The target was small ribosomal subunit protein uS17 from Desulfosudis oleivorans, and the binder was a 121-residue nanobody.

Target sequence: MKTRGLKRQFEGTVVSDKMDKTVIVAVERLVKHQEYKKYVRRTAKFAAHDEQNQCAVGDKVIITESRPLSRTKHWRVVNVVEKAV

Starting nanobody: EVQLVESGGGLVQAGGSLRLSCAASGRTFGILNMGWFRQAPGKERTFVARINFRKGIIYYADSVKGRFTISRDNAKNTVYLQMNSLKPEDTAIYYCAAIAALEEYEFEEYWGQGTQVTVSS

In silico complex, binder last:
């Protein structure tokens, strides 16, 4: 049996707000390439719960890993760090 | 290709009112948000108000809440900012801005040229 004890948080940009109470957040990370000592950009998209429908495309948000809110949604919006237009 | 044109700025006495308009043209079908920012002399541009087109959610900066009202006329692709109870600290260039979809997970920001609002005491 596997136990989940850690919650991860990411800062990302909302790239879709089409769904009710759900946003798609793009998270970019700079990952240091060990061989060349250069940073490489990596992007992942996450479906995150937005209970208040407060997010809009372009917003910078923090999402946190959470217990399953649905079969496919394991993230939720913690706050909006920077509002876009 | 979205173009934004602000109007309605001017000189007004403290306590007065102004209504700003922002008309969007071009590929307006993809607009997701429109809003207002302002820049006072010597300061950074700051958020004023936003309306989300899909969900209808409106946000105001705390400094303008209760005094300013953002509204939208869908038929004309126009957003308005009704500014009441104006104060000298509201003096700034007001910029209209929009977020428009390019593709499923891509968007672009568009900015107007700005309109000056001056509030005298």
């Amino acid at each position: 049996m596997k136990t989940r004890g850690l919650k991860r948080q990411f800062e990302g940009t909302v790239v879709s707000d089409k769904m009710d109470k759900t946003v798609i957040v793009a998270v970019e990370r700079l990952v240091k390439h060990q061989e060349y000592k250069k940073y490489v950009r990596r992007t992942a998209k996450f479906a995150a719960h937005d209970e208040q429908n407060q997010c809009a495309v372009g917003d910078k948000v923090i999402i946190t890993e959470s217990r399953p809110l649905s079969r496919t949604k394991h993230w939720r919006v913690v706050n909006v760090v920077e509002k876009a237009v | 290709e979205v173009q934004l044109v602000e109007s309605g700025g001017g000189l007004v006495q403290a306590g007065g009112s102004l209504r700003l308009s922002c008309a969007a043209s071009g590929r307006t079908f993809g607009i997701l948000n429109m809003g207002w920012f302002r820049q006072a002399p010597g300061k950074e541009r700051t958020f004023v108000a936003r309306i989300n087109f899909r969900k209808g959610i409106i946000y105001y900066a705390d400094s303008v809440k209760g005094r300013f009202t953002i509204s939208r006329d869908n038929a004309k692709n126009t957003v308005y900012l009704q500014m009441n109870s104006l104060k000298p600290e509201d003096t700034a260039i007001y910029y209209c801005a929009a977020i428009a979809a390019l593709e499923e997970y891509e968007f672009e920001e568009y900015w107007g040229q700005g309109t000056q609002v001056t509030v005298s005491s």

The site spanned target strands and loops around Thr13–Ile24, Lys45, Asn53–Asp59 and the C-terminal tail, Lys83–Val85. Numbering ran sequentially along each chain, without an antibody scheme. All structures and changes in binding came from computation, not measurement.

## Variant 1: p.Arg50Met

In the binder's CDR2, Arg50 formed a salt bridge with target Asp59 and hydrogen bonds to the tail's backbone. Against the starting design, the first baseline, predicted binding was far worse. No reliable binding mode emerged, probably because methionine supplied neither the charge nor the hydrogen-bond donors.

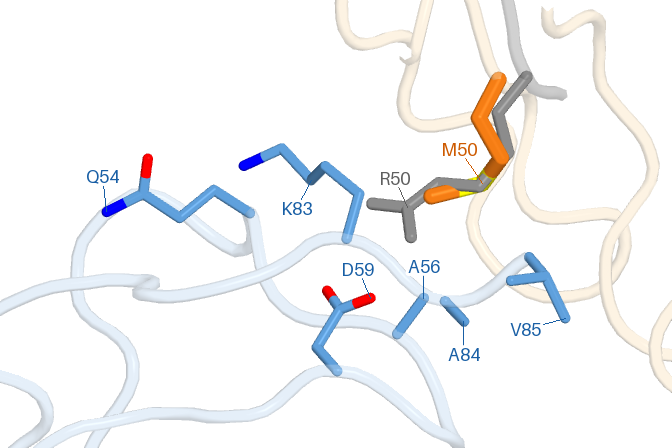
p.Arg50Met near target Asp59, Ala84 and Val85, with the old side chain gray, the new one orange and target residues blue. Only one of the repeated predictions is pictured each time, with dashes for its possible hydrogen bonds; a bond that most other predictions lack is treated as absent in the text.

## Variant 2: p.Ala98Asp

Binder Ala98, in CDR3, only grazed target Val85. The aspartate form was predicted to grip far less tightly. Its placement was uncertain, and so slight a contact explained little, though a poorly accommodated charge may have disturbed the loop.

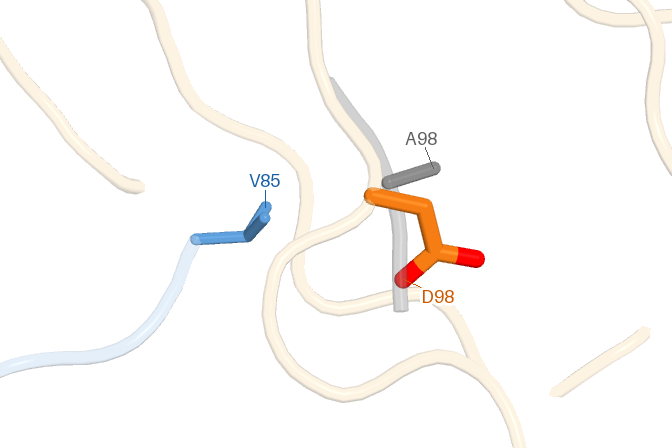
p.Ala98Asp, overlaid on the earlier pose, near target Val85.

## Variant 3: p.Asn33Val, p.Lys55Val, p.Phe107Val

Binder Asn33 hydrogen-bonded to target Val57's backbone, binder Lys55 to target Asp17 and Asn53, and binder Phe107 lay against target Thr13, Val57 and Gly58. With valine at all three, expected affinity fell sharply. The model found no convincing complex. Lost hydrogen bonds and lost aromatic bulk were both plausible causes.

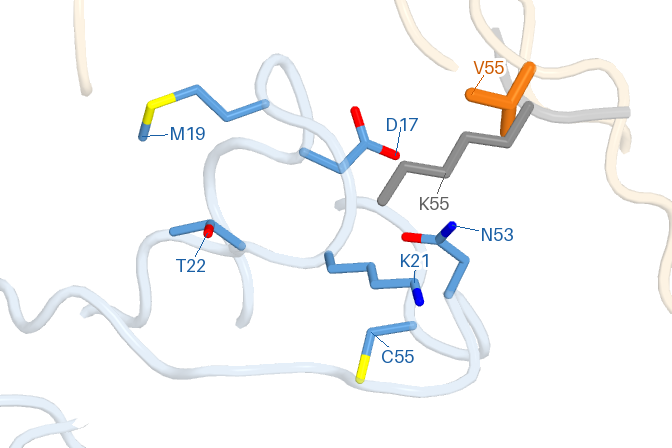
p.Lys55Val near target Asp17, Met19 and Asn53.

## Variant 4: p.Gly30Asn, p.Ala97Gly

Binder Gly30, in CDR1, had no lasting target contact, while binder Ala97 rested against target Val85. Predicted binding went up, and this pair became the baseline. Asn30 stayed off the interface, Gly97 merely brushed Val85, and binder Ile99 gained contact with target Ala84. Extra room may have let the tail settle, but neither replacement was tested alone.

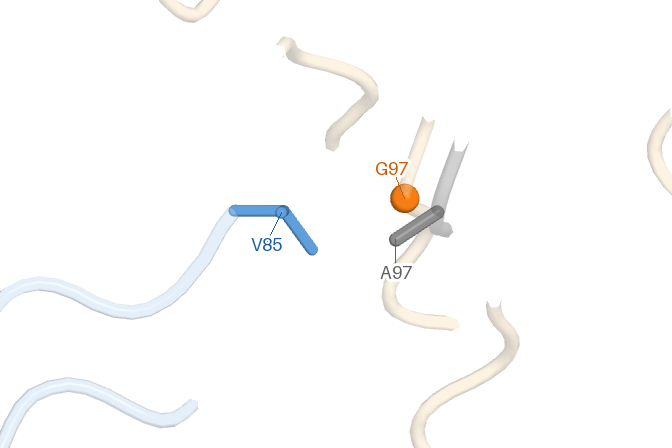
p.Ala97Gly beside target Val85.

## Variant 5: p.Arg50Pro, p.Lys55Arg, p.Ile99Phe

Binder Arg50 paired with target Asp59, binder Lys55 bonded to target Asp17, Met19 and Asn53, and binder Ile99 touched target Val57, Ala84 and Val85. Modelled binding was judged far worse, with no dependable docking. Losing Arg50 could have sufficed, given variant 1.

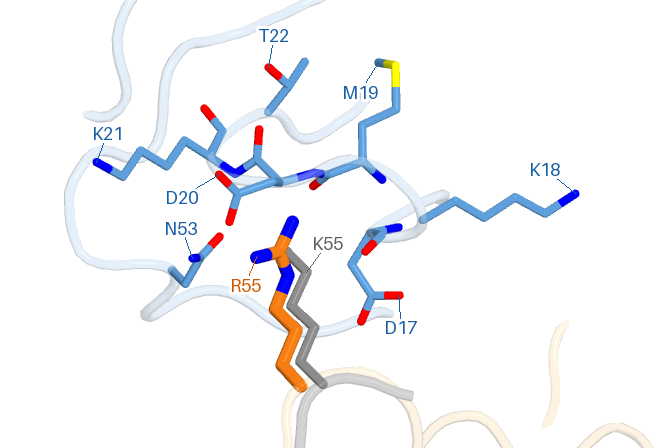
p.Lys55Arg, overlaid on the earlier pose, near target Asp17, Met19 and Asn53.

## Variant 6: p.Asn33Leu, p.Lys55Gly, p.Ile57Arg

Binder Asn33 and Lys55 both hydrogen-bonded to the target's backbone, and binder Ile57 leaned on target Asn53. This form was predicted to hold much more loosely, and its position was unresolved. As in variant 3, Asn33 and Lys55 were lost together, suggesting that at least one mattered.

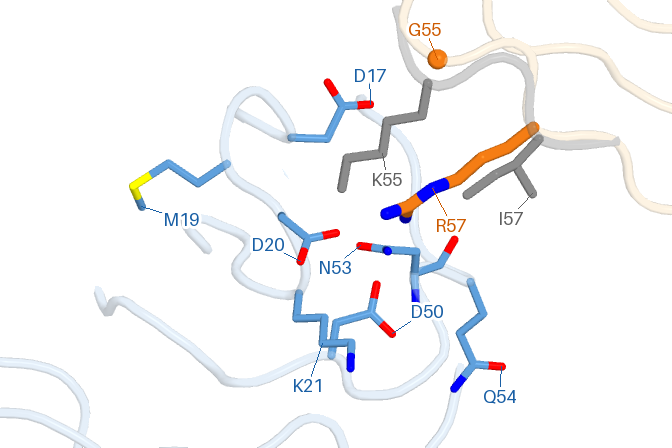
p.Lys55Gly and p.Ile57Arg, overlaid on the earlier pose, near target Asp17, Met19 and Asn53.

## Variant 7: p.Arg50Lys, p.Gly97Tyr

Binder Arg50 linked target Asp59 with the backbone of Gln54 and Ala84, while binder Gly97 skimmed target Val85. Expected affinity dropped steeply, and no trustworthy arrangement appeared. Lysine kept the charge but perhaps could not reproduce arginine's branched bonding, or tyrosine may have crowded the tail.

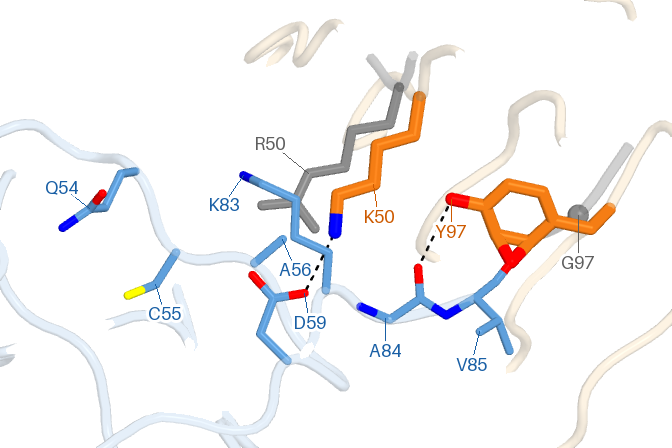
p.Arg50Lys and p.Gly97Tyr near target Gln54, Asp59 and Val85.

## Variant 8: p.Asn52Arg

Binder Asn52, in CDR2, hydrogen-bonded to target Asp17. With arginine, predicted binding was about flat, and the baseline stayed. Arg52 made a salt bridge with Asp17 and reached target Cys55's backbone. However, binder Lys55 traded its hydrogen bonds for a salt bridge with target Asp20, so gains and losses may have cancelled.

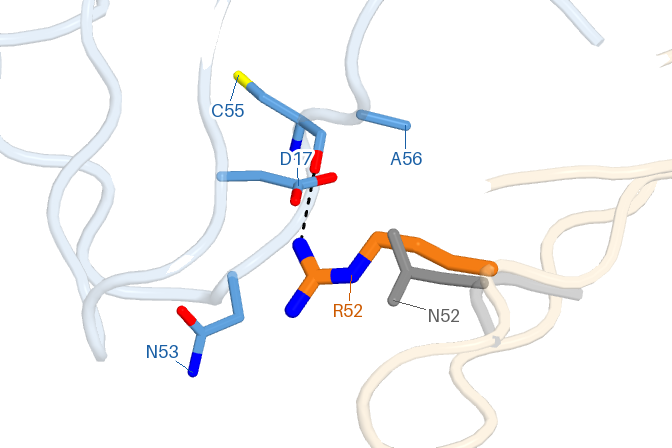
p.Asn52Arg near target Asp17, Cys55 and Ala56.

## Variant 9: p.Leu32Met, p.Tyr59Phe, p.Tyr105Ser

Binder Leu32 touched target Val57, binder Tyr59 met target Gln54 and Lys83, and binder Tyr105 covered target Val15, Ser16, Ile24 and Lys45. Computed binding came out far worse. Met32 kept its contact, and Phe59 shifted from Lys83 toward target Asn53. Ser105 retained Val15 and hydrogen-bonded to Lys45 but left Ser16 and Ile24, making lost ring coverage the leading suspect.

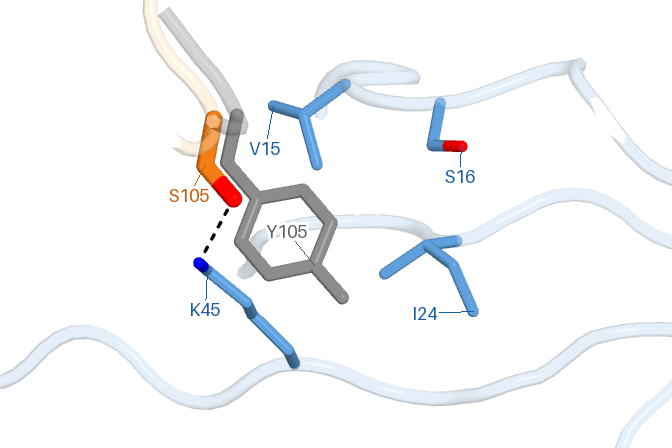
p.Tyr105Ser near target Val15, Ser16, Ile24 and Lys45.

## Variant 10: p.Ile31Leu

Binder Ile31, in CDR1, made no consistent target contact. The leucine form was predicted to grip about as tightly and was not kept. Leu31 also stayed clear, so this similar side chain presumably changed little.

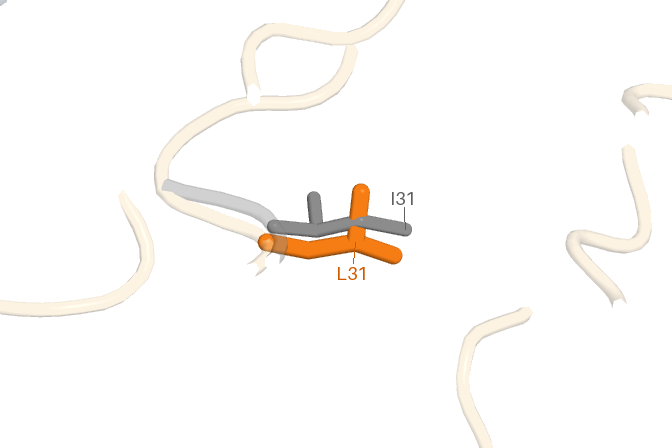
p.Ile31Leu, with no target residue close enough to draw.

## Variant 11: p.Tyr59Leu

Binder Tyr59, in CDR2, lay against target Gln54 and Lys83. With leucine, expected affinity rose, setting a new baseline. Leu59 kept both partners, and binder Arg50 gained contact with target Ala56. The smaller side chain may have allowed a closer fit.

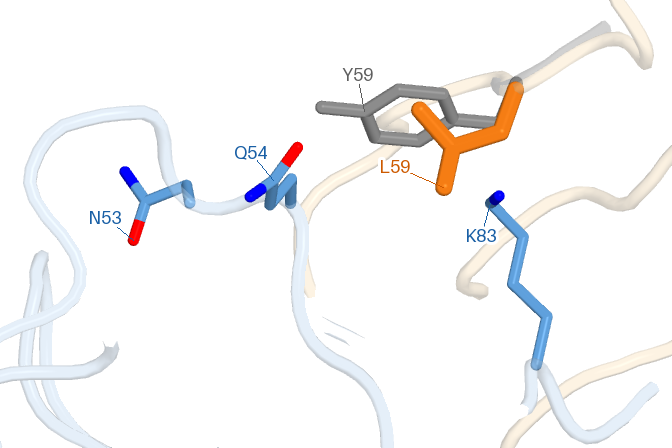
p.Tyr59Leu near target Gln54 and Lys83.

## Variant 12: p.Asn52Arg

This replacement returned on the new baseline, where binder Asn52 still bonded to target Asp17. Predicted binding was essentially level, and asparagine stayed. Arg52 added a salt bridge and backbone bonds, while binder Lys55 lost bonds to target Asp17 and Asn53. The two long, positive side chains seemed to compete for partners.

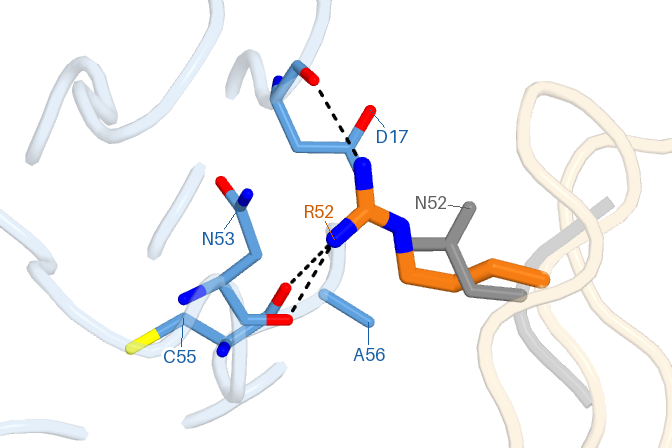
p.Asn52Arg near target Asp17, Asn53 and Cys55.

## Variant 13: p.Ile99Val, p.Phe107Pro

In CDR3, binder Ile99 touched target Val57 and Val85, and binder Phe107 spanned target Thr13, Val57 and Gly58. Modelled binding was rated far worse. Val99 kept both partners, but Pro107 reached only Val57. Losing the aromatic ring was the likelier cause, perhaps compounded by proline's constrained backbone.

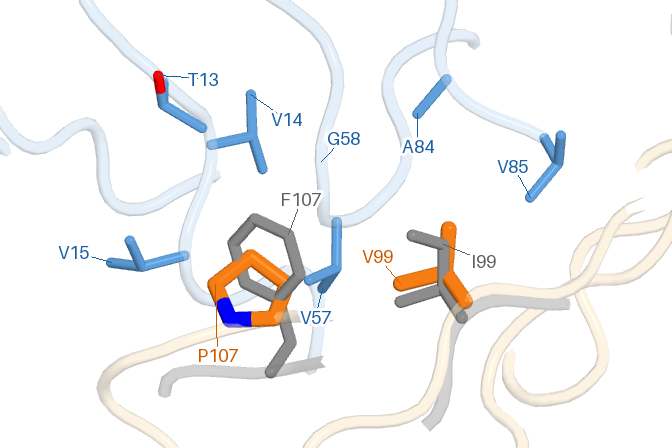
p.Phe107Pro and p.Ile99Val near target Thr13, Val57, Gly58 and Val85.

## Variant 14: p.Leu59Gln, p.Phe107Trp, p.Glu109Arg

Binder Leu59 touched target Gln54 and Lys83, binder Phe107 covered target Thr13, Val57 and Gly58, and binder Glu109 had no stable contact. This form was predicted to grip more tightly and became the baseline.

Gln59 hydrogen-bonded to Gln54's backbone, and Trp107 covered the same patch as before. Arg109 bonded to target Ala84's backbone and lay against Val85, although binder Asn33 loosened from the tail. A positive charge plausibly suited the target's C-terminal carboxylate better than glutamate, but the contributions were not separated.

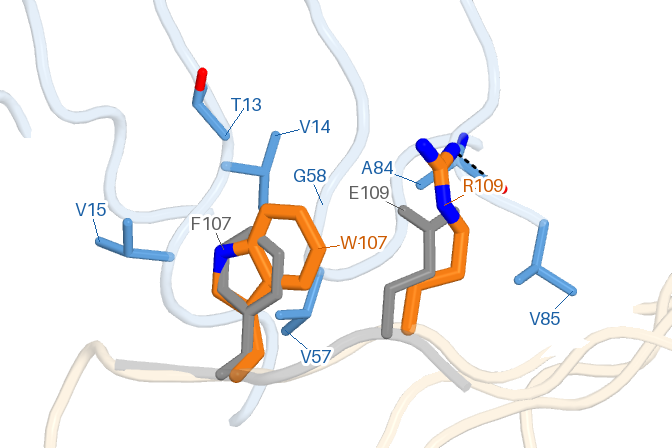
p.Phe107Trp and p.Glu109Arg near target Thr13, Val57, Ala84 and Val85.

## Variant 15: p.Gln59Tyr, p.Trp107Phe, p.Arg109Phe

Binder Gln59 and Arg109 bonded to the backbone of target Gln54 and Ala84, respectively, and binder Trp107 rested on target Thr13, Val57 and Gly58. Expected affinity fell a long way. Tyr59 bonded to target Lys83 instead, Phe107 kept the patch, and Phe109 touched Ala84 without a hydrogen bond. Losing those backbone bonds may have contributed.

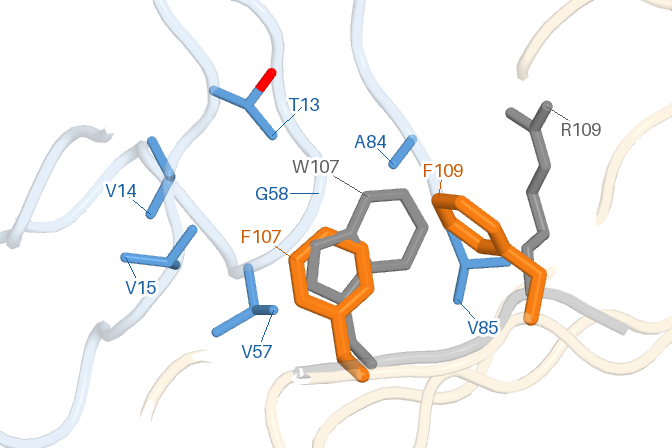
p.Trp107Phe and p.Arg109Phe near target Thr13, Val57 and Ala84.

## Variant 16: p.Asn33Thr, p.Gly97Ala, p.Trp107Phe

Binder Asn33 and Gly97 now only brushed the target, while binder Trp107 covered its usual patch. Predicted binding was roughly unchanged, and the baseline stood. Thr33 and Ala97 both met target Val85, and Phe107 kept tryptophan's partners. Either ring seemed adequate, pointing to binder positions 59 and 109 for the previous variant's decline.

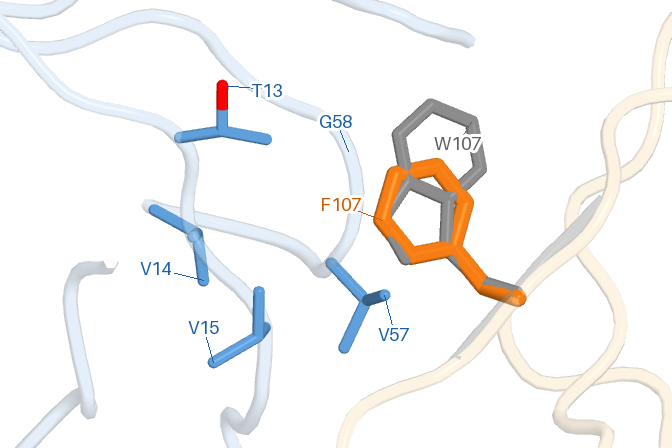
p.Trp107Phe near target Thr13, Val57 and Gly58.

## Variant 17: p.Arg50Glu, p.Gly97Val, p.Arg109Tyr

Binder Arg50 paired with target Asp59, and it and binder Arg109 held the tail, which binder Gly97 grazed. Computed binding was judged far worse, with no credible complex. Both arginines were gone, and Glu50 probably repelled Asp59, though no single cause was isolated.

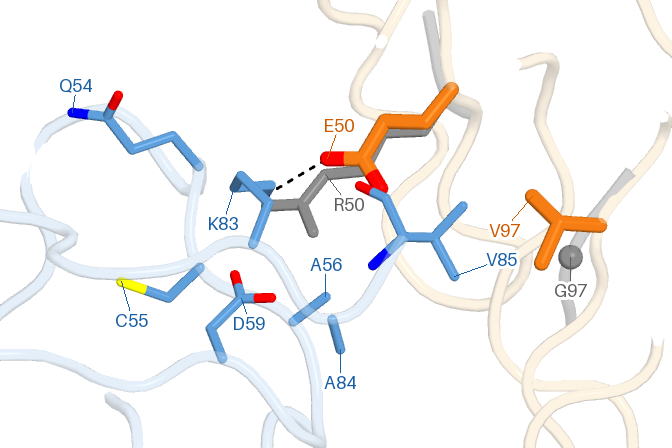
p.Arg50Glu and p.Gly97Val near target Asp59, Ala84 and Val85.

## What the predictions favored

The best design was variant 14, carrying p.Gly30Asn, p.Tyr59Gln, p.Ala97Gly, p.Phe107Trp and p.Glu109Arg. It had a confidently modelled interface and was predicted to bind far better than the start.

Final nanobody: EVQLVESGGGLVQAGGSLRLSCAASGRTFNILNMGWFRQAPGKERTFVARINFRKGIIQYADSVKGRFTISRDNAKNTVYLQMNSLKPEDTAIYYCGAIAALEEYEWERYWGQGTQVTVSS

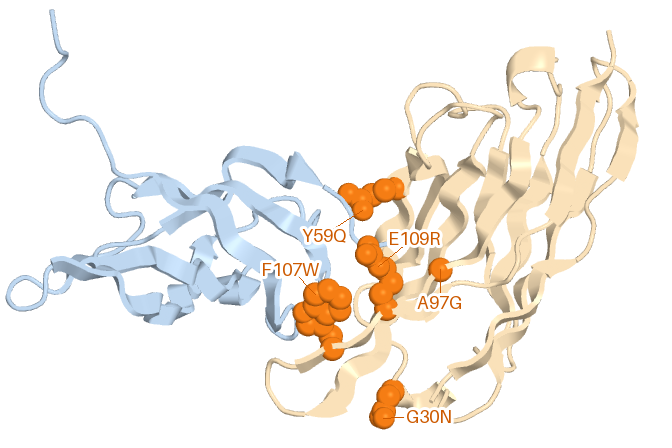
The final complex, with the target pale blue, the binder pale orange and side chains differing from the start as orange spheres.

Above all, the predictions favored arginine at binder position 50, bridging target Asp59 and the tail. Around that tail, they favored a small binder residue at 97, an aliphatic one at 99 and, tentatively, arginine at 109. Binder Tyr105 suited the target's Val15–Ile24 patch, and phenylalanine or tryptophan at binder 107 suited target Thr13, Val57 and Gly58.

The target's Asp17 and Asn53 loops were served by binder Asn52, Lys55 and the never-varied Arg54, with no predicted gain from arginine at 52. At binder 59, leucine beat tyrosine, and glutamine featured in the best design.

The clearest things to avoid were losing binder Arg50 and placing aspartate at binder 98. Enlarging binder 97 beyond alanine, stripping the rings from 105 or 107, and removing Asn33 and Lys55 together also looked risky, though those were tested only in combinations.